# A nanobody against radial spoke head 14 homolog

The starting design is a nanobody that the modelling cannot place with confidence on its target, radial spoke head 14 homolog from Ovalentaria. Every structure and binding effect described here is computed, not measured.

Target sequence: GKHAQNNHRAPSVMDPNRAPVAFGRRAVPQLFEQLQVQDPAHKVRALTSLCDLVHEPERLYQTVTGGERLQVLLQDDDAAVRSKTCELLHLVMNHSIGRK

Starting nanobody: QVQLVESGGGSVQAGGSLRLSCAASGQTDGIVLMGWFRQAPGKEREGVAALFTRSGITYYADSVKGRFTVSLDNAKNTVYLQMNSLKPEDTALYYCAAIVPVPPDEDNRGVSYYWGQGTQVTVSA

Backbone model:
Amino acid sequence: GKHAQNNHRAPSVMDPNRAPVAFGRRAVPQLFEQLQVQDPAHKVRALTSLCDLVHEPERLYQTVTGGERLQVLLQDDDAAVRSKTCELLHLVMNHSIGRK
Amino acid sequence: QVQLVESGGGSVQAGGSLRLSCAASGQTDGIVLMGWFRQAPGKEREGVAALFTRSGITYYADSVKGRFTVSLDNAKNTVYLQMNSLKPEDTALYYCAAIVPVPPDEDNRGVSYYWGQGTQVTVSA
Repeated sequence: GKHAQNNHRAPSVMDPNRAPVAFGRRAVPQLFEQLQVQDPAHKVRALTSLCDLVHEPERLYQTVTGGERLQVLLQDDDAAVRSKTCELLHLVMNHSIGRK
Repeated sequence: QVQLVESGGGSVQAGGSLRLSCAASGQTDGIVLMGWFRQAPGKEREGVAALFTRSGITYYADSVKGRFTVSLDNAKNTVYLQMNSLKPEDTALYYCAAIVPVPPDEDNRGVSYYWGQGTQVTVSA
């Protein structure tokens, strides 16, 4: 028998309100790619994952440098997208690690 | 390095208005966000309003939406905070901040904040 199983179900525990998060330095860039799709629900899930990540310095850096895309989302046609984007910006502005 | 100088604070009665100014100087090219924070006595410093410096798009904390307006004069590198319908809860030391992304390679935090010295706003009942 092989040890490498074809039926890995680890993603089955994923939160439907959040987009899957890649490991390492690709986490934030991949979430920003997902923000380019038209589906508002997909955008909200990606933004929700970003909110979870920005407590870490590398994630905060990557999120702030992608700020031009966040600017566009503040004017998105969908109210939930605008609201979640505002929530993310609250976290960036109030992040205690960036206060120094 | 970036230097920020605030002005425009003062005392007003509830319902009044004040306009704060923050002039930025030095190495301002790296600034991506400018904004206002405030700290009331005995409380943590909190974000109030911010502006993306290239597009001018603004963001506001829920507690100030509809009452405060942040704006930028690019020619003077000066951000303003127009505060209307002031409430006693708005009493605080108001700080201008500039946010610069910094690559998180060593002893860094992904961003640097540059701060002014603060300007006091006092709103009496």

Residues are numbered sequentially along each chain, without an antibody numbering scheme. Each candidate makes one or more swaps in the template, the best nanobody so far, and is compared with it.

## The CDR2 and CDR3 loops

Q: Does P104L+R109P, in CDR3, gain or lose predicted affinity compared with the template?

A: It loses predicted affinity. The swaps free the backbone at one position, restrict it at another and remove a positive charge. Neither version docks convincingly, so contacts cannot explain the loss. The starting design remains the template.

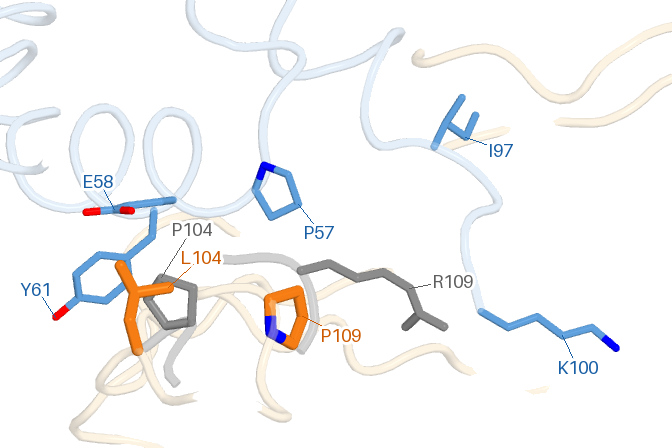
P104L+R109P with target P57, E58, Y61 and I97, showing old side chains in gray, new ones in orange and target residues in blue. Throughout, dashed lines are the polar contacts of just the one model drawn; only those that persist from model to model count as bonds in the text.

Q: Could I57V+Y59D, in CDR2, boost predicted binding?

A: No, predicted binding stays about level. One branched side chain shrinks and an aromatic ring becomes an acid, but the placement is still uncertain, so this says little about either position. Neither swap is kept.

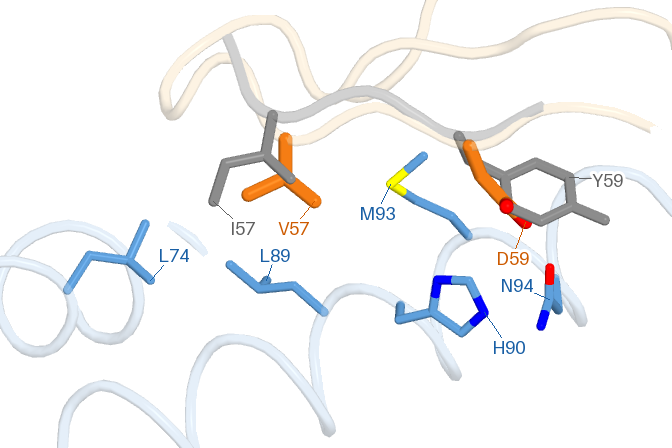
I57V+Y59D with target L74, L89, H90 and M93, the old binder laid onto the new pose.

Q: Relative to the template, is I57G modelled as a tighter or a looser binder?

A: Tighter, in the model. A credible pose now emerges, with G57 just brushing the target's Q71. So faint a contact hardly explains the gain. Glycine may give CDR2 room or flexibility that isoleucine and valine do not. This candidate becomes the template.

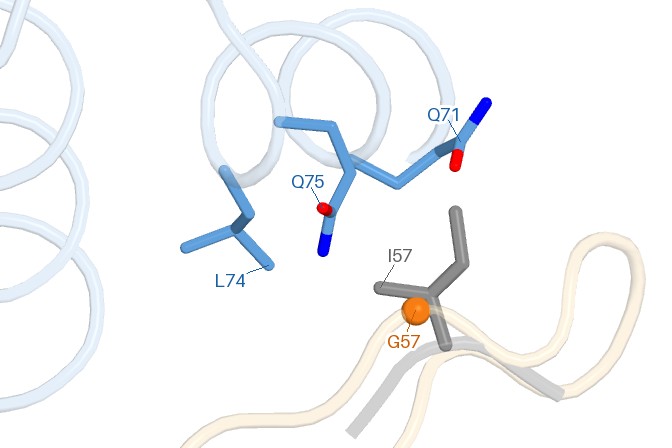
I57G with target Q71, L74 and Q75.

Q: Does F52H, in CDR2, leave predicted binding unchanged?

A: No, predicted binding falls sharply. F52 lies against the target's G67, E68, Q71 and L89, and with histidine there is no reliable pose. A target glycine leaves space for a ring to approach the helix, and a smaller, more polar ring probably fills that space poorly. F52 stays.

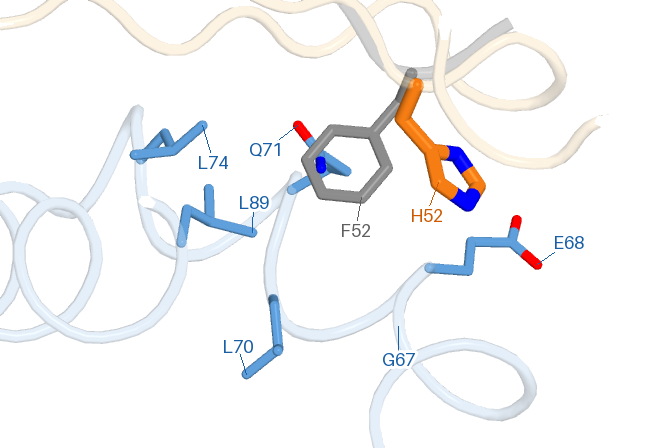
F52H with target G67, E68, Q71 and L89.

Q: Is P101V+P103S+P104D, in CDR3, expected to gain or lose affinity?

A: It is expected to lose affinity. All three prolines rest on the target's Y61, while P101 also meets target V64 and T65, and P104 meets target P57 and E58. Without them the docking becomes uncertain. Proline stiffens a loop and stacks well on aromatic rings, so both shape and packing may suffer, though no single swap can be blamed. The prolines stay.

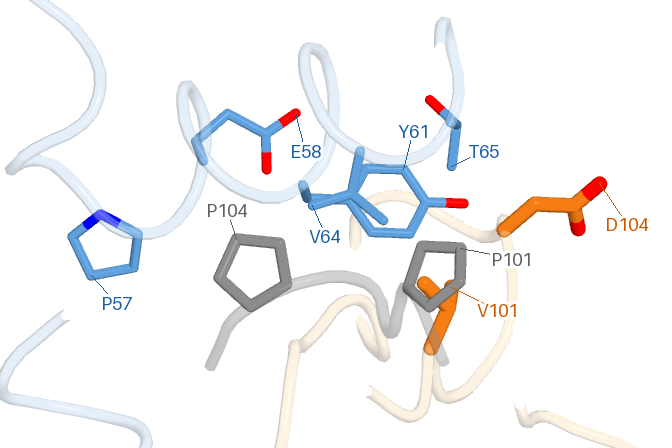
P101V and P104D with target P57, E58, Y61, V64 and T65.

## The three loops and the adjoining framework

Q: Could I31Q+G56E+Y113I, one swap in each loop, boost predicted binding?

A: Yes, predicted binding rises greatly. Positions 31 and 56 make no lasting target contact before or after. In CDR3, Y113 hydrogen-bonds to the backbone of target V92, M93 and H95, whereas I113 packs against target S96 and I97.

Nearby, the binder's G47 loses a backbone hydrogen bond to target N94. Its framework engages target R99 instead, through E44 packing and an R45 backbone hydrogen bond, and its R109 settles on target S96. A compact nonpolar residue at 113 may seat this end of the helix better, but that swap is not tested alone. All three enter the template.

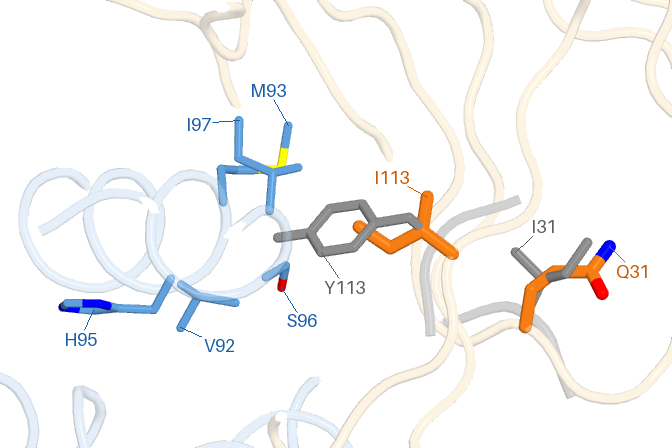
Y113I and I31Q with target V92, M93, H95, S96 and I97.

Q: Is V32A+P103V predicted to bind more tightly or more loosely than the template?

A: Much more loosely, by prediction. In CDR1, A32 only grazes target V64, which V32 packs against. V103 keeps the proline's contact with target Y61.

Elsewhere, the binder's E44 and R45 release target R99, giving up a salt bridge. Its E106 gains a backbone hydrogen bond to target R25, and its R109 meets target E58 but also nears the like charge of that same R25. This suggests a shift in how the binder sits. Both swaps are dropped.

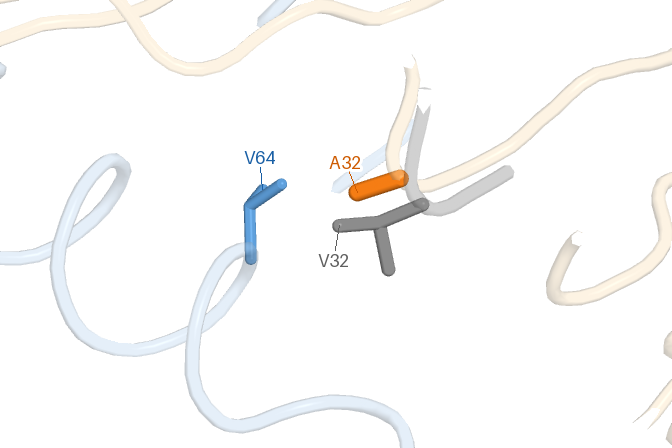
V32A with target V64.

Q: Does N108S+V111I, in CDR3, leave modelled binding unchanged?

A: No, modelled binding drops steeply. S108 loses the asparagine's faint contact with target P57, while I111 meets the same target residues as valine: L60, V64 and S96. The binder's G47 regains its bond to target N94, but the framework's hold on target R99 disappears. The extra bulk at 111 may nudge the binder aside, although the two swaps cannot be separated. The template stands.

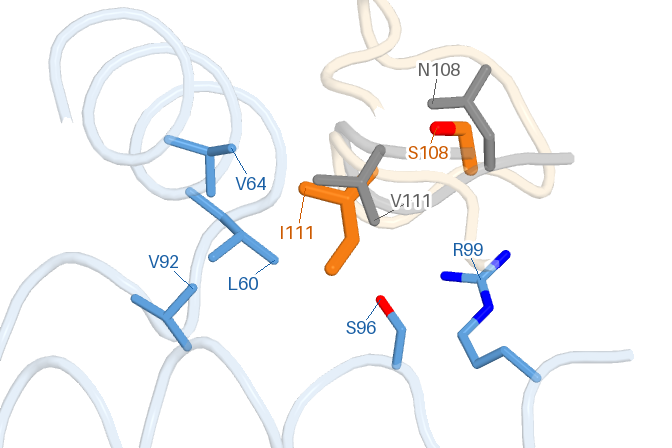
V111I and N108S with target L60, V64, S96 and R99.

Q: Compared with the template, does G110Y, in CDR3, gain or lose computed affinity?

A: It loses a great deal of computed affinity. G110 lightly touches target P57 and Y61, and the tyrosine version has no dependable pose. There may be no room for a large side chain, or the loop may need a bend that glycine makes easily. G110 stays.

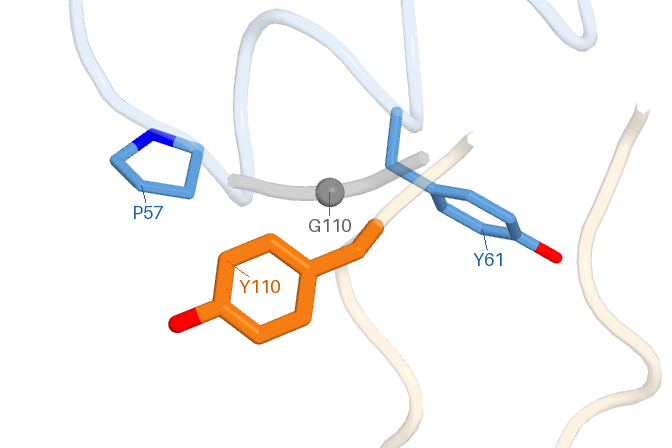
G110Y with target P57 and Y61.

## CDR2 and CDR3 along the target helices

Q: Could F52I+Y59W+G110R boost predicted affinity?

A: No, predicted affinity is far lower, and the model no longer settles on a pose. F52I removes the ring lying on target G67, E68, Q71 and L89. Y59W enlarges the ring that rests on target C86, L89, H90 and M93. G110R again puts bulk beside target P57 and Y61. Any of these could disturb the fit, and none is kept.

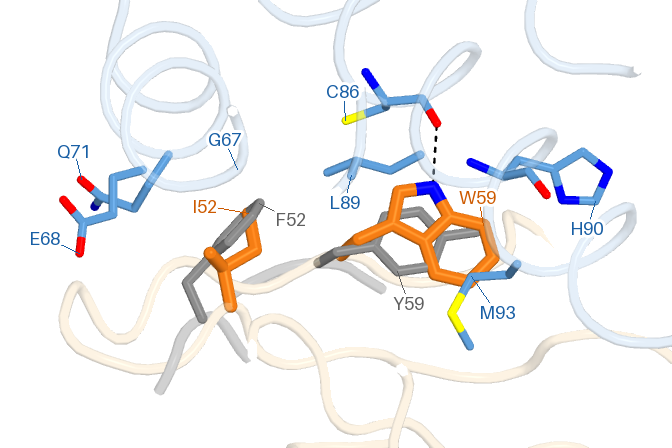
F52I and Y59W with target G67, E68, Q71, C86, L89, H90 and M93.

Q: Is T53Y+V102I a tighter or a looser binder than the template in the model?

A: Far looser in the model. In CDR2, T53 skims target E68, while Y53 finds no steady partner. In CDR3, position 102 only brushes target Y61 either way. The added bulk thus buys no packing, and the binder loses its S55 contact with target Q71, along with E44 packing and the R45 hydrogen bond at target R99. The local changes do not clearly account for these losses. Both swaps are discarded.

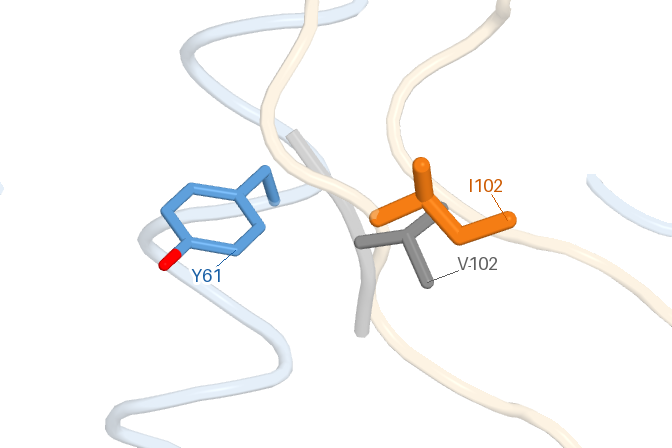
V102I with target Y61.

Q: Does Y59H, in CDR2, leave predicted binding unchanged?

A: No, predicted binding goes down a long way. Histidine still packs on target C86, L89 and H90, but loses tyrosine's contact with target M93. Methionine sits well against aromatic rings, so in this pose the larger, less polar tyrosine probably covers the patch better. Y59 stays.

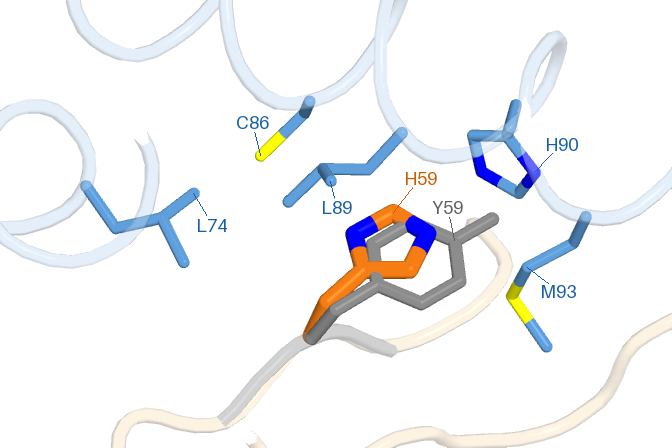
Y59H with target C86, L89, H90 and M93.

Q: Does V111Y, in CDR3, gain or lose affinity in the prediction?

A: Predicted affinity falls heavily. V111 nestles among target L60, V64 and S96, and tyrosine leaves the binder without a trustworthy placement. Together with the earlier isoleucine candidate, this suggests a snug space with little allowance for anything larger. V111 stays.

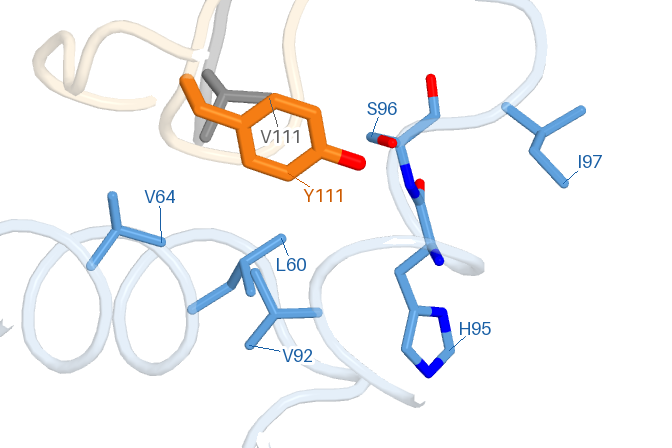
V111Y with target L60, V64 and S96.

Q: Could T53N+S55Y+P103L boost modelled binding?

A: No, modelled binding is much weaker, and the docking becomes unreliable. In the template, T53 skims target E68, S55 hydrogen-bonds to that glutamate through both backbone and side chain while touching target Q71, and P103 rests on target Y61. Tyrosine could hardly put its hydroxyl where serine does, and leucine may loosen CDR3, but their separate effects are unknown. The template is unchanged.

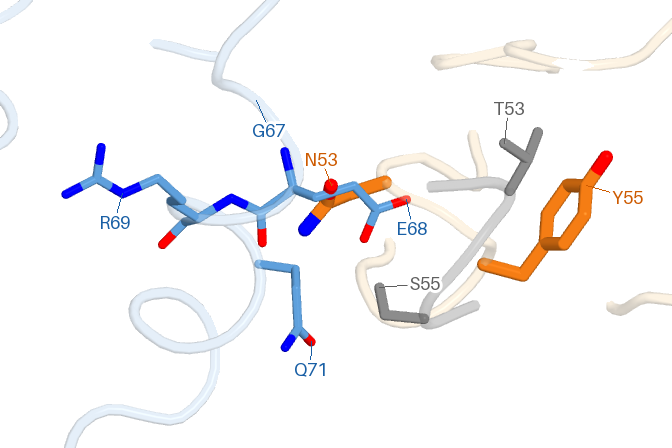
S55Y and T53N with target G67, E68, R69 and Q71, the variant laid onto the earlier design's pose.

Q: Relative to the template, is R54Q+P103I+V111A expected to bind more tightly or more loosely?

A: It is expected to bind far more loosely. No convincing pose survives. R54 packs on target E68 and makes a backbone hydrogen bond to it, and glutamine removes a positive charge beside that acid. P103I takes another proline off target Y61, while alanine may underfill the space at 111. All are plausible costs, and none of the swaps is carried forward.

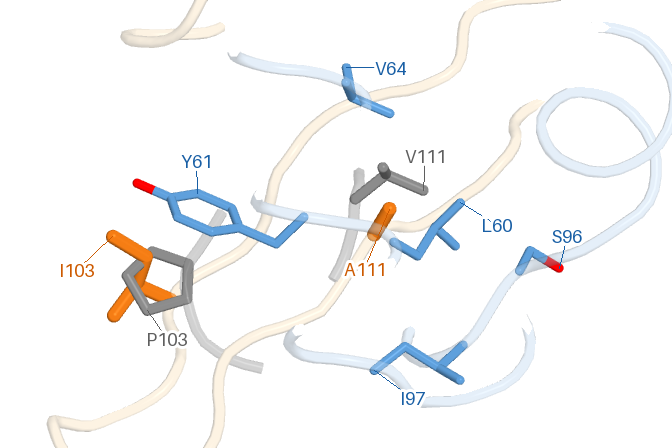
V111A and P103I with target L60, Y61, V64 and S96.

## Loop contacts from target P57 to L74

Q: Does V32A alone leave predicted binding unchanged?

A: Yes, predicted binding is about the same. Packing on target V64 again fades to a light touch, so this CDR1 contact seems dispensable. The large loss with V32A+P103V therefore probably comes from P103V, or from the pairing. The template keeps V32.

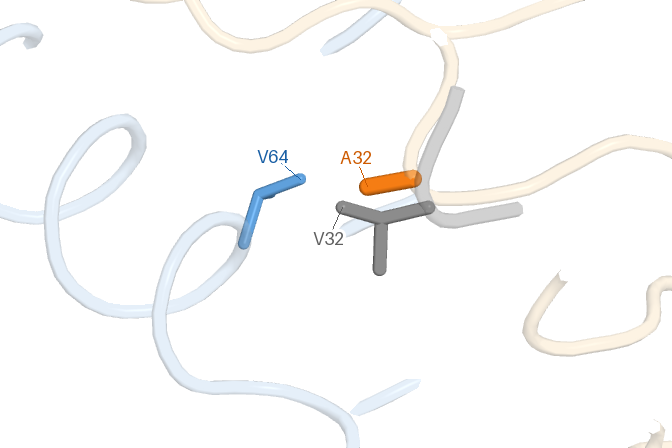
V32A with target V64.

Q: Does P104D alone gain or lose computed affinity?

A: It loses computed affinity by a wide margin. P104 packs against target P57, E58 and Y61, and with aspartate the pose is in doubt. The swap removes a rigid, nonpolar ring and brings a negative charge toward the target's glutamate, either of which could hurt. P104 stays.

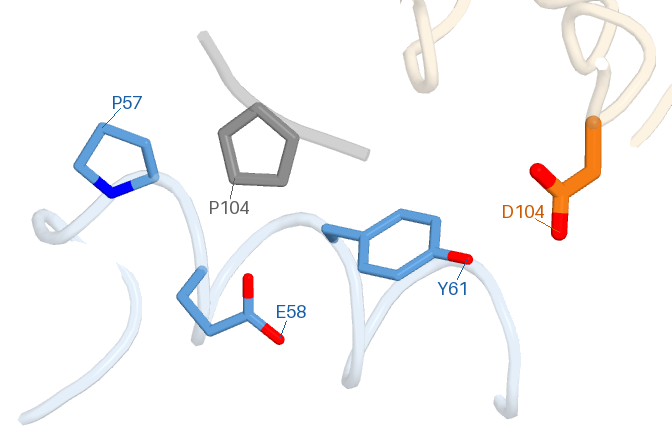
P104D with target P57, E58 and Y61, the variant laid onto the earlier design's pose.

Q: Could T53S+T58G, in CDR2, boost predicted binding?

A: Yes, predicted binding improves greatly. S53 trades threonine's faint contact with target E68 for a backbone hydrogen bond to target Q71. Position 58 just grazes target L74 before and after.

The binder's F52 now reaches target V64 and stops packing on target Q71, while its S55 loses the backbone bond to target E68. In CDR1, Q31 gains target T65 and L33 gains target M93, as V32 leaves target V64. Smaller residues may let CDR2 reseat itself, though the credit belongs to the pair. Both swaps are kept.

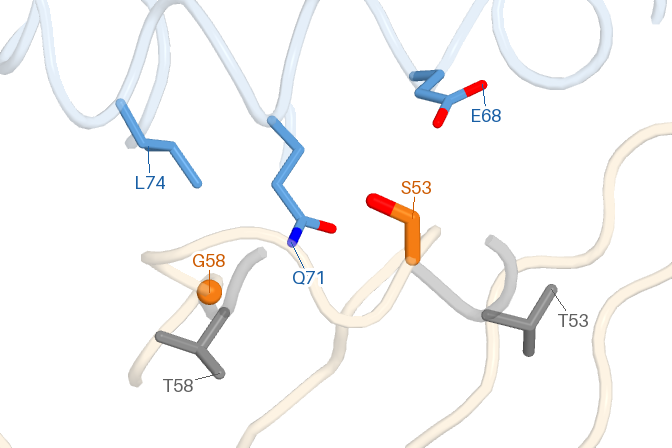
T53S+T58G with target E68, Q71 and L74.

## The complete interface

The best design overall carries I31Q+T53S+G56E+I57G+T58G+Y113I. It has a confidently modelled interface and is predicted to bind far better than the starting nanobody.

Final nanobody: QVQLVESGGGSVQAGGSLRLSCAASGQTDGQVLMGWFRQAPGKEREGVAALFSRSEGGYYADSVKGRFTVSLDNAKNTVYLQMNSLKPEDTALYYCAAIVPVPPDEDNRGVSIYWGQGTQVTVSA

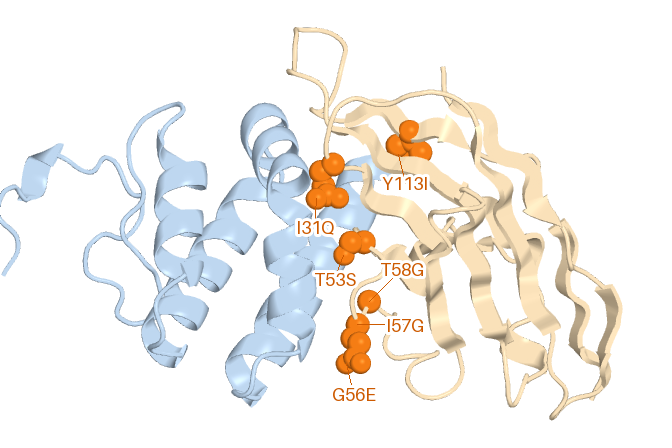
The final complex, with the target in pale blue, the binder in pale orange and side chains that differ from the start as orange spheres.

## What the target wants from a binder

The predictions favor aromatic rings on the target's helices: binder F52 over target V64, G67, E68 and L89, and binder Y59 over target C86, L89, H90 and M93. Histidine substitutes poorly at both positions. Around these rings they favor small CDR2 residues, with glycine at 57 and 58 and serine at 53 and 55. Binder positions 52, 53 and 55 all make backbone hydrogen bonds with target Q71.

In CDR3, they favor prolines at 101, 103 and 104 against target Y61, glycine at 110, and valine at 111 beside target L60 and S96. Binder I99, R109 and I113 also gather around target S96. Nonpolar binder residues cover target M93 (L33, F37 and A50) and target I97 (F37, I113 and W115). Framework E44 and R45 hold target R99 by a salt bridge and a backbone hydrogen bond, and several candidates with weaker predicted binding lose contacts there.

The clearest things to avoid in the binder are a bulky ring at 110 or 111 and an acid at 104. Enlarging 53 or 55 and replacing P101 or P103 also fare poorly in the predictions, although those swaps are only tested alongside others.